Student: The target is a GNAT family acetyltransferase from Bacillota, possibly a single domain of it: MKAYLEDTMRYTREETLPEGMVLATQFLCIRKSDNRLVGMIQVRHYLNDFLRTFGGHIGYSVRPSERRKGYASWMLKNVQPYCKSLGLSEILVCCLDTNEGSRRTILKNGGRFDGTAYRADENKTLERYWFTL

The starting minibinder is: DDDDDDLFLLPIGPGSKVRFDPERGTLTITKDEETYIVRFDPRPGELVRLFVVYVDGDRVIEQEVTVRVRPAR

Modelled complex:
């Protein structure tokens, strides 16, 4: 039995940064031993109003097949020198209050709880954490 | 704490070109005439967002390449 993969690539490139967008850097996390993509982490260079409240500086994910191997923690730790190079002295990282995995990762890496923020349009509560770089 | 000599972070951005080869299950990333070929092997229905995500106010504005995988026919 052979699986057929259908690649659907949709690329939208913005040549100028629209009002309200922020510059960000996306990283792929690659495992060297088998040359495999295992996750990704994005660093927003600065915060707009939404990010300051709900989104924070960092968004990350680990592919479902690669979870619970310490990769989220590794990415959060190893991206911090890059954040320093942007001139950041601290970073804000948020997670849903229902996301125990992200909470554990954040706390393990030294995140300091700063309270919650309720996002009414999605009926979701975010937990907010600061890291000193 | 250690680890991993086995992992690294590869930055991608607007100057990067990303192609998916469904027969090999690989992503090819090209920037500044350097090419990185990495194993991807996505599962059916897996979504990988590449490139930059912007957030503005209550809106999420995404500038991404979306890779979707369908089962064999």
């Amino acid at each position: 039995m052979k699986a057929y993969l259908e690649d659907t690539m949709r690329y939208t490139r913005e040549e100028t940064l629209p009002e309200g967008m922020v510059l960000a850097t996306q990283f792929l996390c690659i495992r060297k031993s088998d040359n495999r993509l295992v996750g990704m982490i994005q660093v927003r260079h600065y915060l707009n109003d939404f990010l300051r409240t709900f989104g924070g500086h960092i968004g990350y994910s680990v592919r479902p097949s690669e979870r619970r191997k310490g990769y989220a923690s590794w990415m959060l730790k190893n991206v911090q020198p890059y954040c320093k190079s942007l001139g950041l002295s601290e970073i804000l990282v948020c997670c849903l209050d229902t996301n125990e995995g992200s909470r554990r990762t954040i706390l393990k890496n030294g995140g300091r709880f700063d309270g919650t923020a309720y996002r009414a349009d999605e009926n979701k509560t975010l937990e907010r954490y600061w890291f000193t770089l | 704490d250690d680890d991993d000599d086995d992992l690294f972070l590869l930055p991608i951005g607007p100057g990067s070109k990303v192609r998916f080869d469904p027969e090999r299950g690989t992503l090819t990333i090209t920037k500044d005439e350097e090419t990185y070929i990495v194993r991807f092997d996505p599962r059916p229905g897996e979504l990988v967002r590449l490139f930059v995500v912007y957030v503005d106010g209550d809106r999420v504005i995404e500038q991404e390449v979306t890779v979707r995988v369908r089962p064999a026919r």

All structures and binding outcomes here are computed rather than measured.

What happens when the binder changes R to E at position 43, R to L at position 49 and V to Q at position 55?

Tutor: Predicted affinity stays about the same, so the starting design remains the running best. The pose shifts, and E43, in a binder loop, gains a salt bridge to target R36 and a hydrogen bond to target S65. Binder L49 settles against target M40, while position 55 still finds no steady partner.

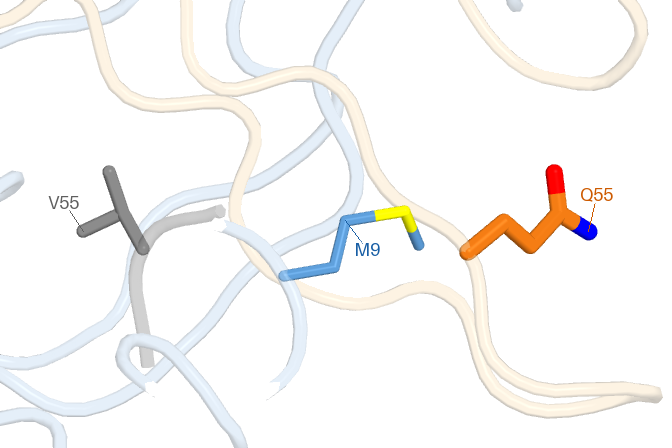
V to Q at position 55 near target M9, with the old binder overlaid on the new pose, the old side chain gray, the new one orange and target residues blue. These views use one predicted model apiece and draw its polar contacts as dashes; only those that persist from model to model count as bonds in the text.

Student: What about F to L at position 40, R to E at position 43 and V to R at position 55?

Tutor: This design scores above the start and becomes the running best. Binder L40 keeps the contact with target L37 but no longer packs against target R63, and binder E43 hydrogen-bonds to target S65. Binder R55 reaches target E14 and L23, pairing opposite charges where valine made no steady contact. The pose also shifts, so no single substitution can take the credit.

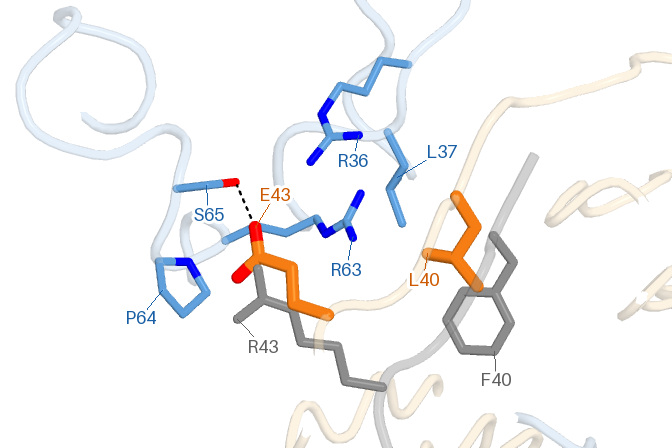
F to L at position 40 and R to E at position 43, with target L37, R63 and S65.

Student: And D to E at position 4, with R to S at position 19?

Tutor: The prediction hardly moves. Binder E4 still lies against target W74, now hydrogen-bonding through the backbone, and position 19 only grazes target L5 either way.

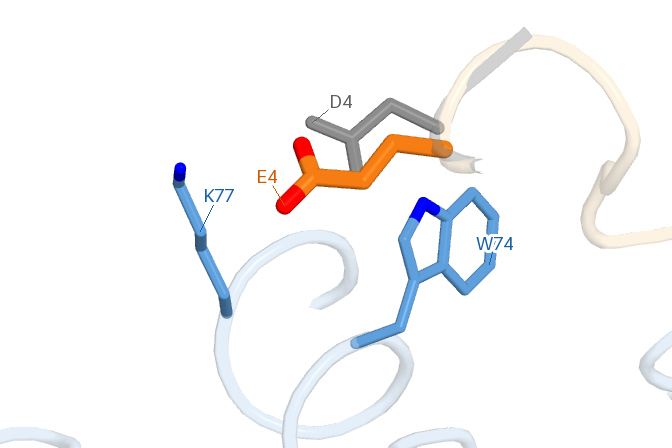
D to E at position 4, with target W74 and K77.

Student: How about D to N at position 5 and L to W at position 9?

Tutor: The pair is predicted to diminish binding. Binder N5 loses the backbone hydrogen bond to target K32. On the binder's first strand, W9 keeps leucine's partners, including target F27, W74 and V79, and adds I41 and M75. More contact need not mean better fit: the large ring may crowd this hydrophobic patch, though the loss at position 5 could also be responsible.

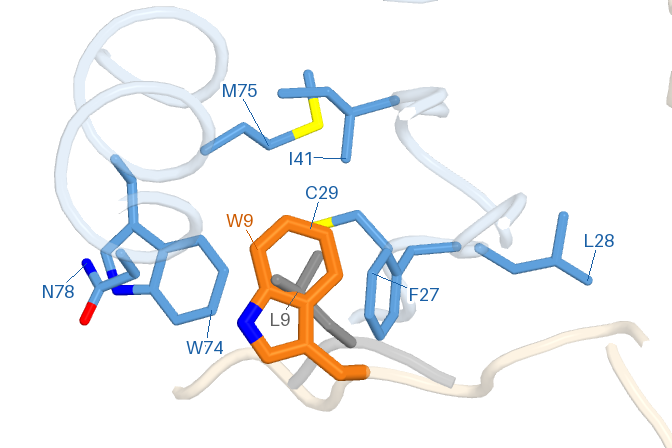
L to W at position 9, with target F27, I41, W74 and M75.

Student: What of D to Q at position 6, L to Y at position 7 and E to Q at position 46?

Tutor: Predicted affinity decreases. Binder Q6 loses the hydrogen bonds to target S33, Y7 loses touch with target C29, and Q46, being uncharged, gives up the salt bridge to target R63. Any of these could contribute.

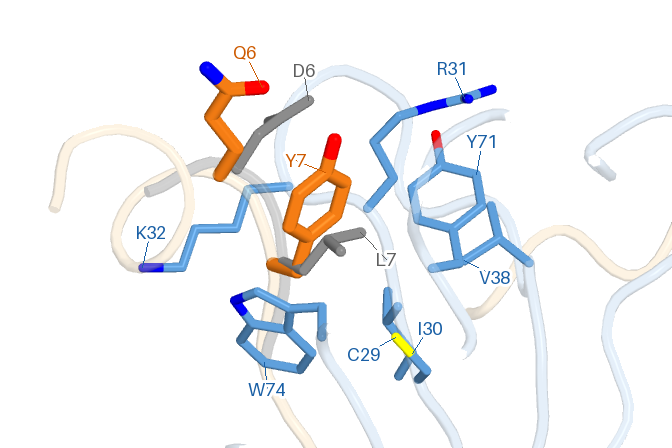
L to Y at position 7 and D to Q at position 6, with target C29, R31, K32, Y71 and W74.

Student: Suppose we take R to W at position 49, Y to W at position 54 and V to Y at position 65.

Tutor: That scores level with the running best. Binder W49 gains a backbone hydrogen bond to target Q26, W54 only brushes target L23, and Y65 extends from target L5 to D7. The added aromatic bulk brings no evident benefit.

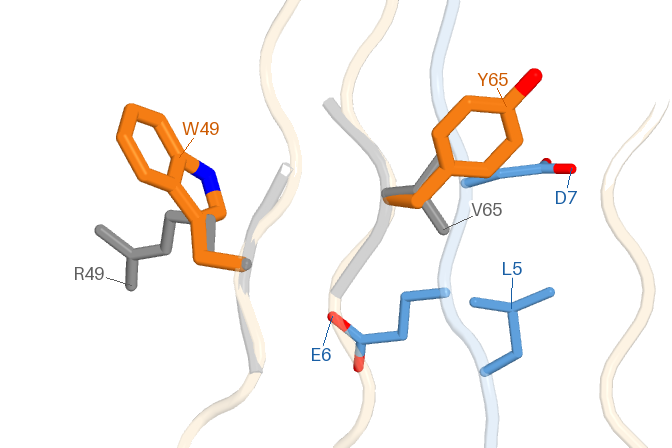
V to Y at position 65 and R to W at position 49, with target L5, E6 and D7.

Student: And E to L at position 62, V to Y at position 67 and R to E at position 70?

Tutor: Together they are expected neither to help nor to hurt. Binder L62 trades the salt bridge to target R10 for packing against R10 and P18, keeping the backbone pairing. Binder Y67 moves from target L5 to A3, and binder E70 adds a hydrogen bond to target Y4.

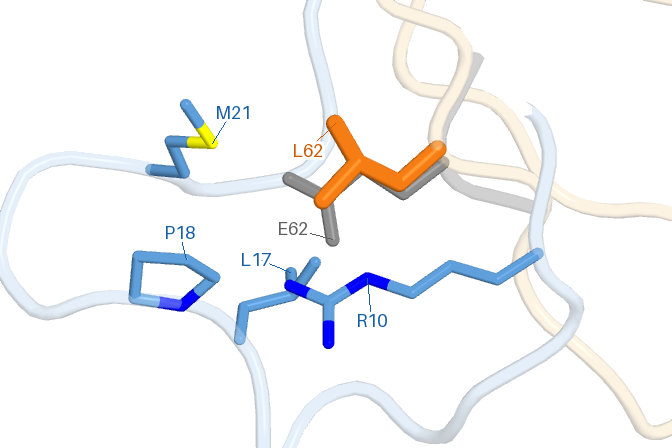
E to L at position 62, with target R10, P18 and M21.

Student: What about V to I at position 60 and T to I at position 66?

Tutor: Predicted affinity is essentially unchanged. Both sit on the binder's last strand and keep their backbone hydrogen bonds, I60 to target T12 and I66 to target E6. Such strand pairing can survive a side-chain swap.

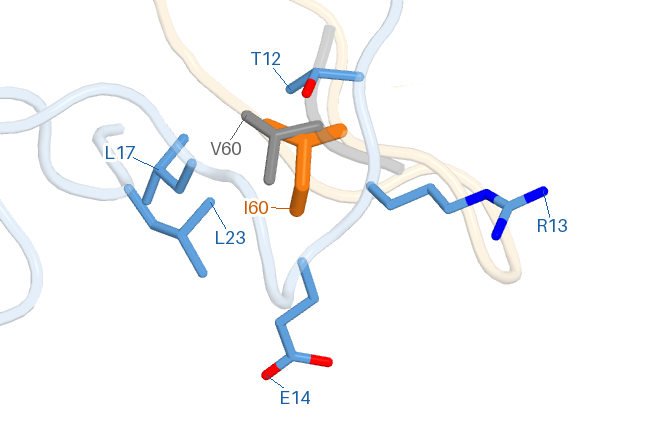
V to I at position 60, with target T12, E14, L17 and L23.

Student: How does I to E at position 12 fare with V to L at position 67?

Tutor: It scores far below the running best. Binder L67 touches target L5 as valine did. Binder E12 keeps its contacts with target Q26 and L28, even adding a hydrogen bond to Q26, but it puts a charge beside a leucine, plausibly at a cost in lost hydration. Packing against target L5 and M40 also disappears elsewhere, and neither substitution is tested alone.

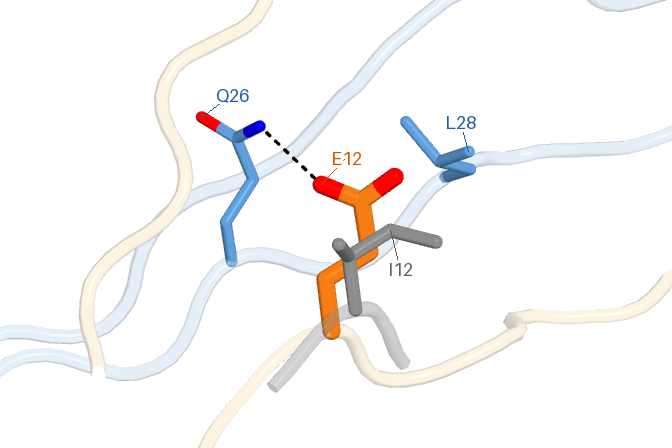
I to E at position 12, with target Q26 and L28.

Student: And D to E at position 6, with R to K at position 70?

Tutor: No real change in binding is predicted. Binder E6 exchanges the hydrogen bonds to target S33 for a salt bridge to target K32, which may compensate. Binder K70 keeps arginine's contacts with target K2 and Y4.

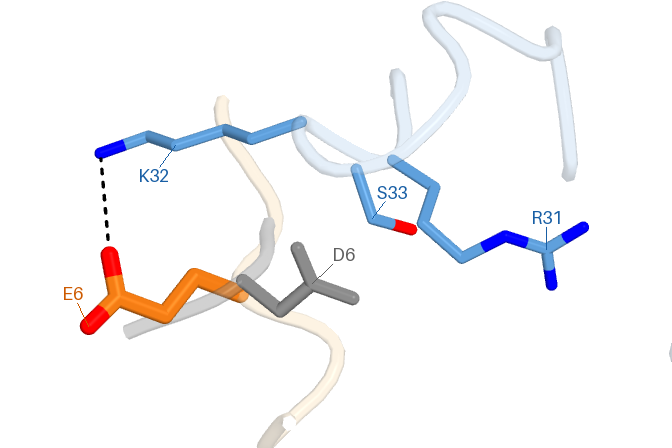
D to E at position 6, with target R31, K32 and S33.

Student: What about E to K at position 62 and V to I at position 69?

Tutor: This design scores about even with the running best. Binder K62 puts a positive charge near target R10 but retains the backbone pairing, while binder I69 picks up target M1. The salt bridge to R10 again looks dispensable.

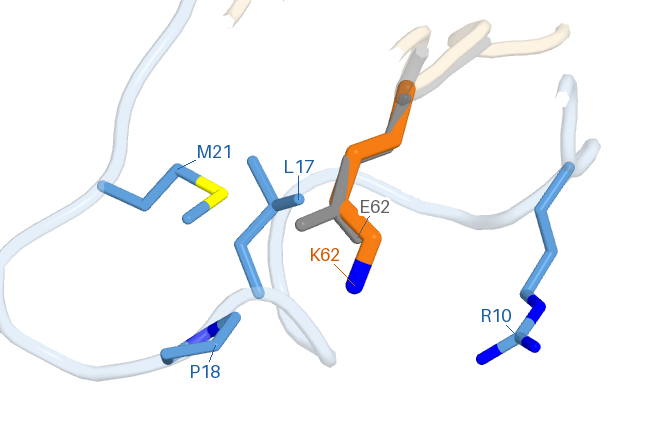
E to K at position 62, with target R10, P18 and M21.

Student: What comes of I to L at position 12 and Q to R at position 63?

Tutor: They are predicted to boost binding, and both carry forward in a new running best. Binder R63 turns a hydrogen bond with target D7 into a salt bridge while still lying against target M9, which suits a long, positively charged side chain. Binder L12 keeps its backbone pairing with target Q26 but loses contact with L28. The charge pair is a plausible cause, though it is not isolated.

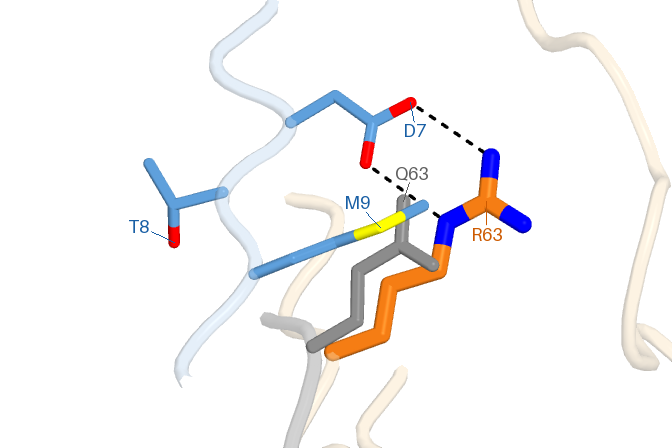
Q to R at position 63, with target D7, T8 and M9.

Student: And V to I at position 48, with F to H at position 51?

Tutor: Predicted affinity increases, making this the running best. On the binder's fifth strand, H51 keeps phenylalanine's packing against target M21 and its backbone bonds to target Q26 and Q42, and adds a hydrogen bond to Q42. A polar ring seems suited to this partly polar spot. Binder I48 switches from target M40 to L37 and may contribute too.

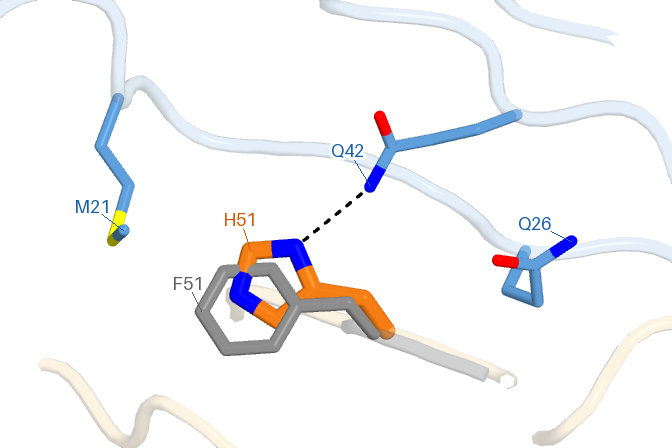
F to H at position 51, with target M21, Q26 and Q42.

Student: How about D to Q at position 3, R to K at position 55 and E to R at position 64?

Tutor: Predicted affinity holds steady. Binder Q3 gains contacts with target K69, Y71 and W74, while binder K55 loses the salt bridge to target E14, so the two may offset each other. Binder R64 keeps its backbone pairing with target T8.

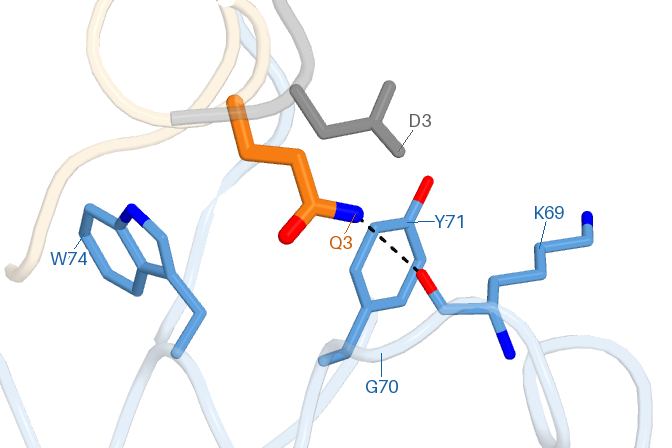
D to Q at position 3, with target K69, Y71 and W74.

Student: What about L to E at position 40 and R to G at position 68?

Tutor: These are expected to hurt binding greatly. Binder E40 loses the packing against target L37 and the backbone bond to target R36. Binder G68 still pairs with the backbone of target Y4 but has no side chain to rest on it, and glycine tends to loosen strands. Either loss of packing could explain the drop.

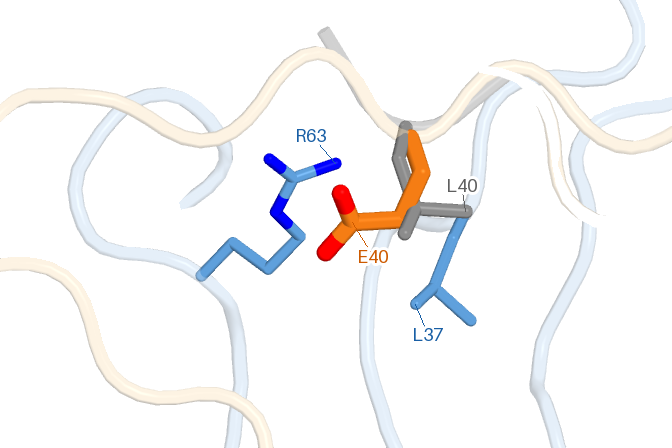
L to E at position 40, with target L37 and R63.

Student: And F to W at position 20, with E to I at position 62?

Tutor: The pair scores much like the running best. Binder W20 keeps target A3 and L5, adding a hydrogen bond to A3's backbone but losing Y4. Binder I62 replaces the salt bridge with broader packing that includes target T12, L17 and P18.

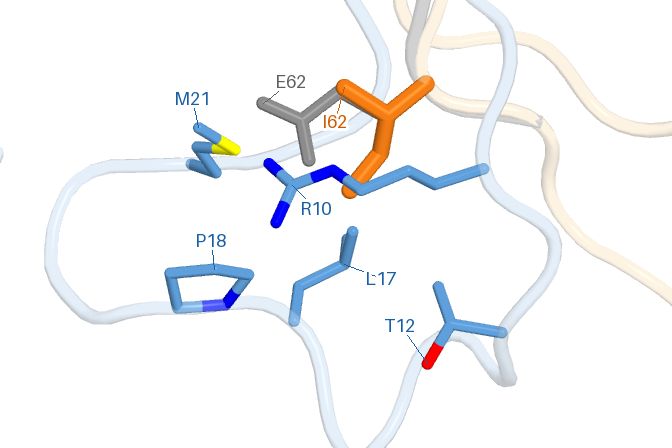
E to I at position 62, with target R10, T12, L17, P18 and M21.

Student: What of L to V at position 40 and R to L at position 55?

Tutor: Binding is predicted to stay much the same. Unlike glutamate, valine at binder position 40 preserves the packing against target L37. Binder L55 retains target L23 without the salt bridge to E14, suggesting that this charge pair is not essential.

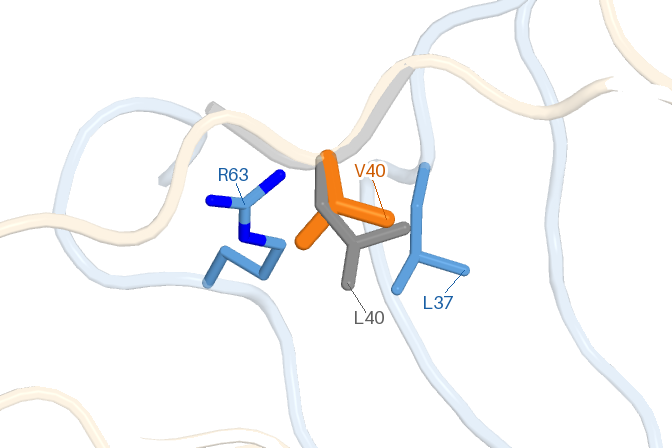
L to V at position 40, with target L37 and R63.

Student: How about D to S at position 6 and F to L at position 8?

Tutor: They leave predicted affinity about where it is. Binder S6 loses target R31 and S33, and binder L8 stops packing against target I30, yet their backbone pairings with target K32 and I30 persist. The bonds to S33 thus seem an unlikely sole cause of the earlier drop involving Q6.

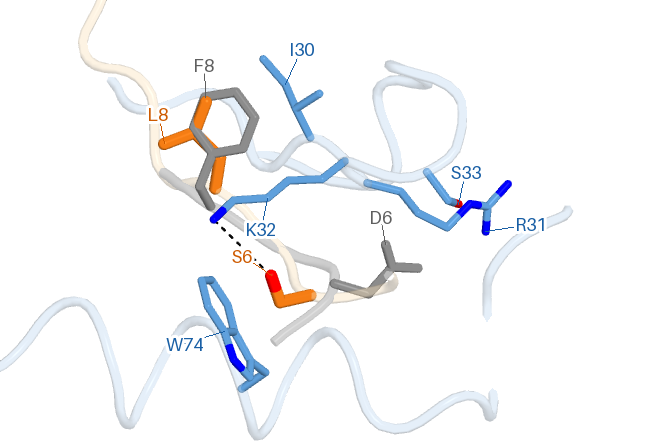
F to L at position 8 and D to S at position 6, with target I30, R31, K32 and S33.

Student: And F to A at position 20, with T to I at position 66?

Tutor: This design scores below the running best. Binder A20 touches only target L5, where phenylalanine also covered A3 and Y4, and binder H51 loses hydrogen bonds to target Q26 and Q42. Binder I66 keeps its backbone pairing and was tolerated earlier, so removing the ring is the likelier cause.

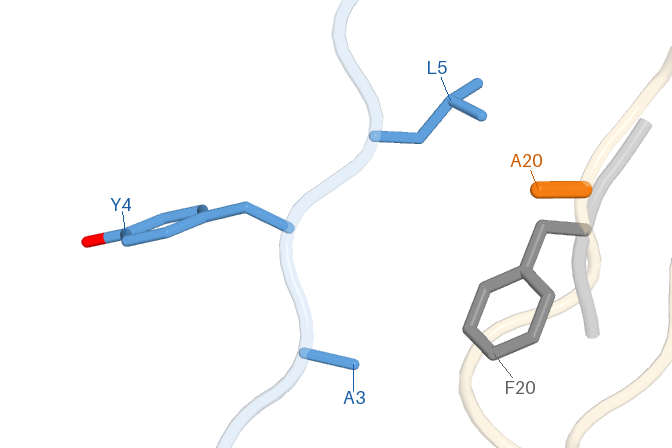
F to A at position 20, with target A3, Y4 and L5.

Student: Which design is best overall?

Tutor: The one carrying L40, E43, R55, L12, R63, I48 and H51. It scores far above the start, with a confidently predicted interface: DDDDDDLFLLPLGPGSKVRFDPERGTLTITKDEETYIVRLDPEPGELIRLHVVYRDGDRVIEREVTVRVRPAR

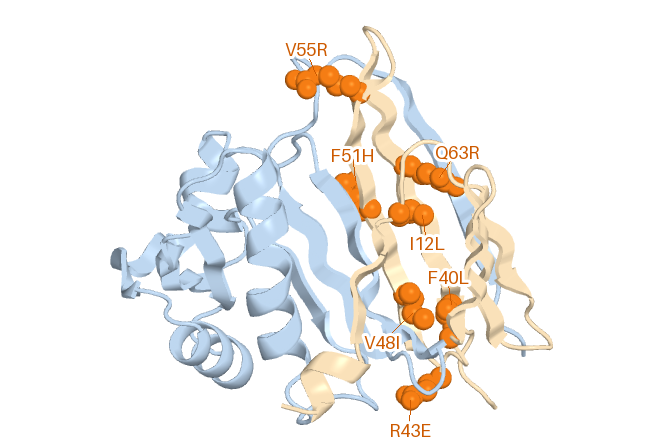
The final complex, with the target pale blue, the binder pale orange and side chains that differ from the start as orange spheres.

Student: What does this target want from a binder?

Tutor: The predictions favor extensive backbone pairing: binder positions 6 to 12 run along target K32 to Q26, and positions 60 to 68 along target T12 to Y4. Along these stretches, binder positions 6, 62, 64 and 66 tolerate different side chains.

Although substitutions come in groups, the pattern favors hydrophobic residues at key binder positions: leucines at 7 and 9 against target C29 and W74, leucine or isoleucine at 12, a large aromatic at 20 over target A3 and L5, and leucine or valine at 40 against target L37. Among polar binder residues, it favors arginine at 63 for target D7, histidine at 51 for target Q42, and keeping glutamate at 46 for target R63.

The predictions argue against glutamate at binder positions 12 or 40, bulky rings at 7 or 9, alanine at 20 and glycine at 68. Extra contacts alone often bring no predicted gain.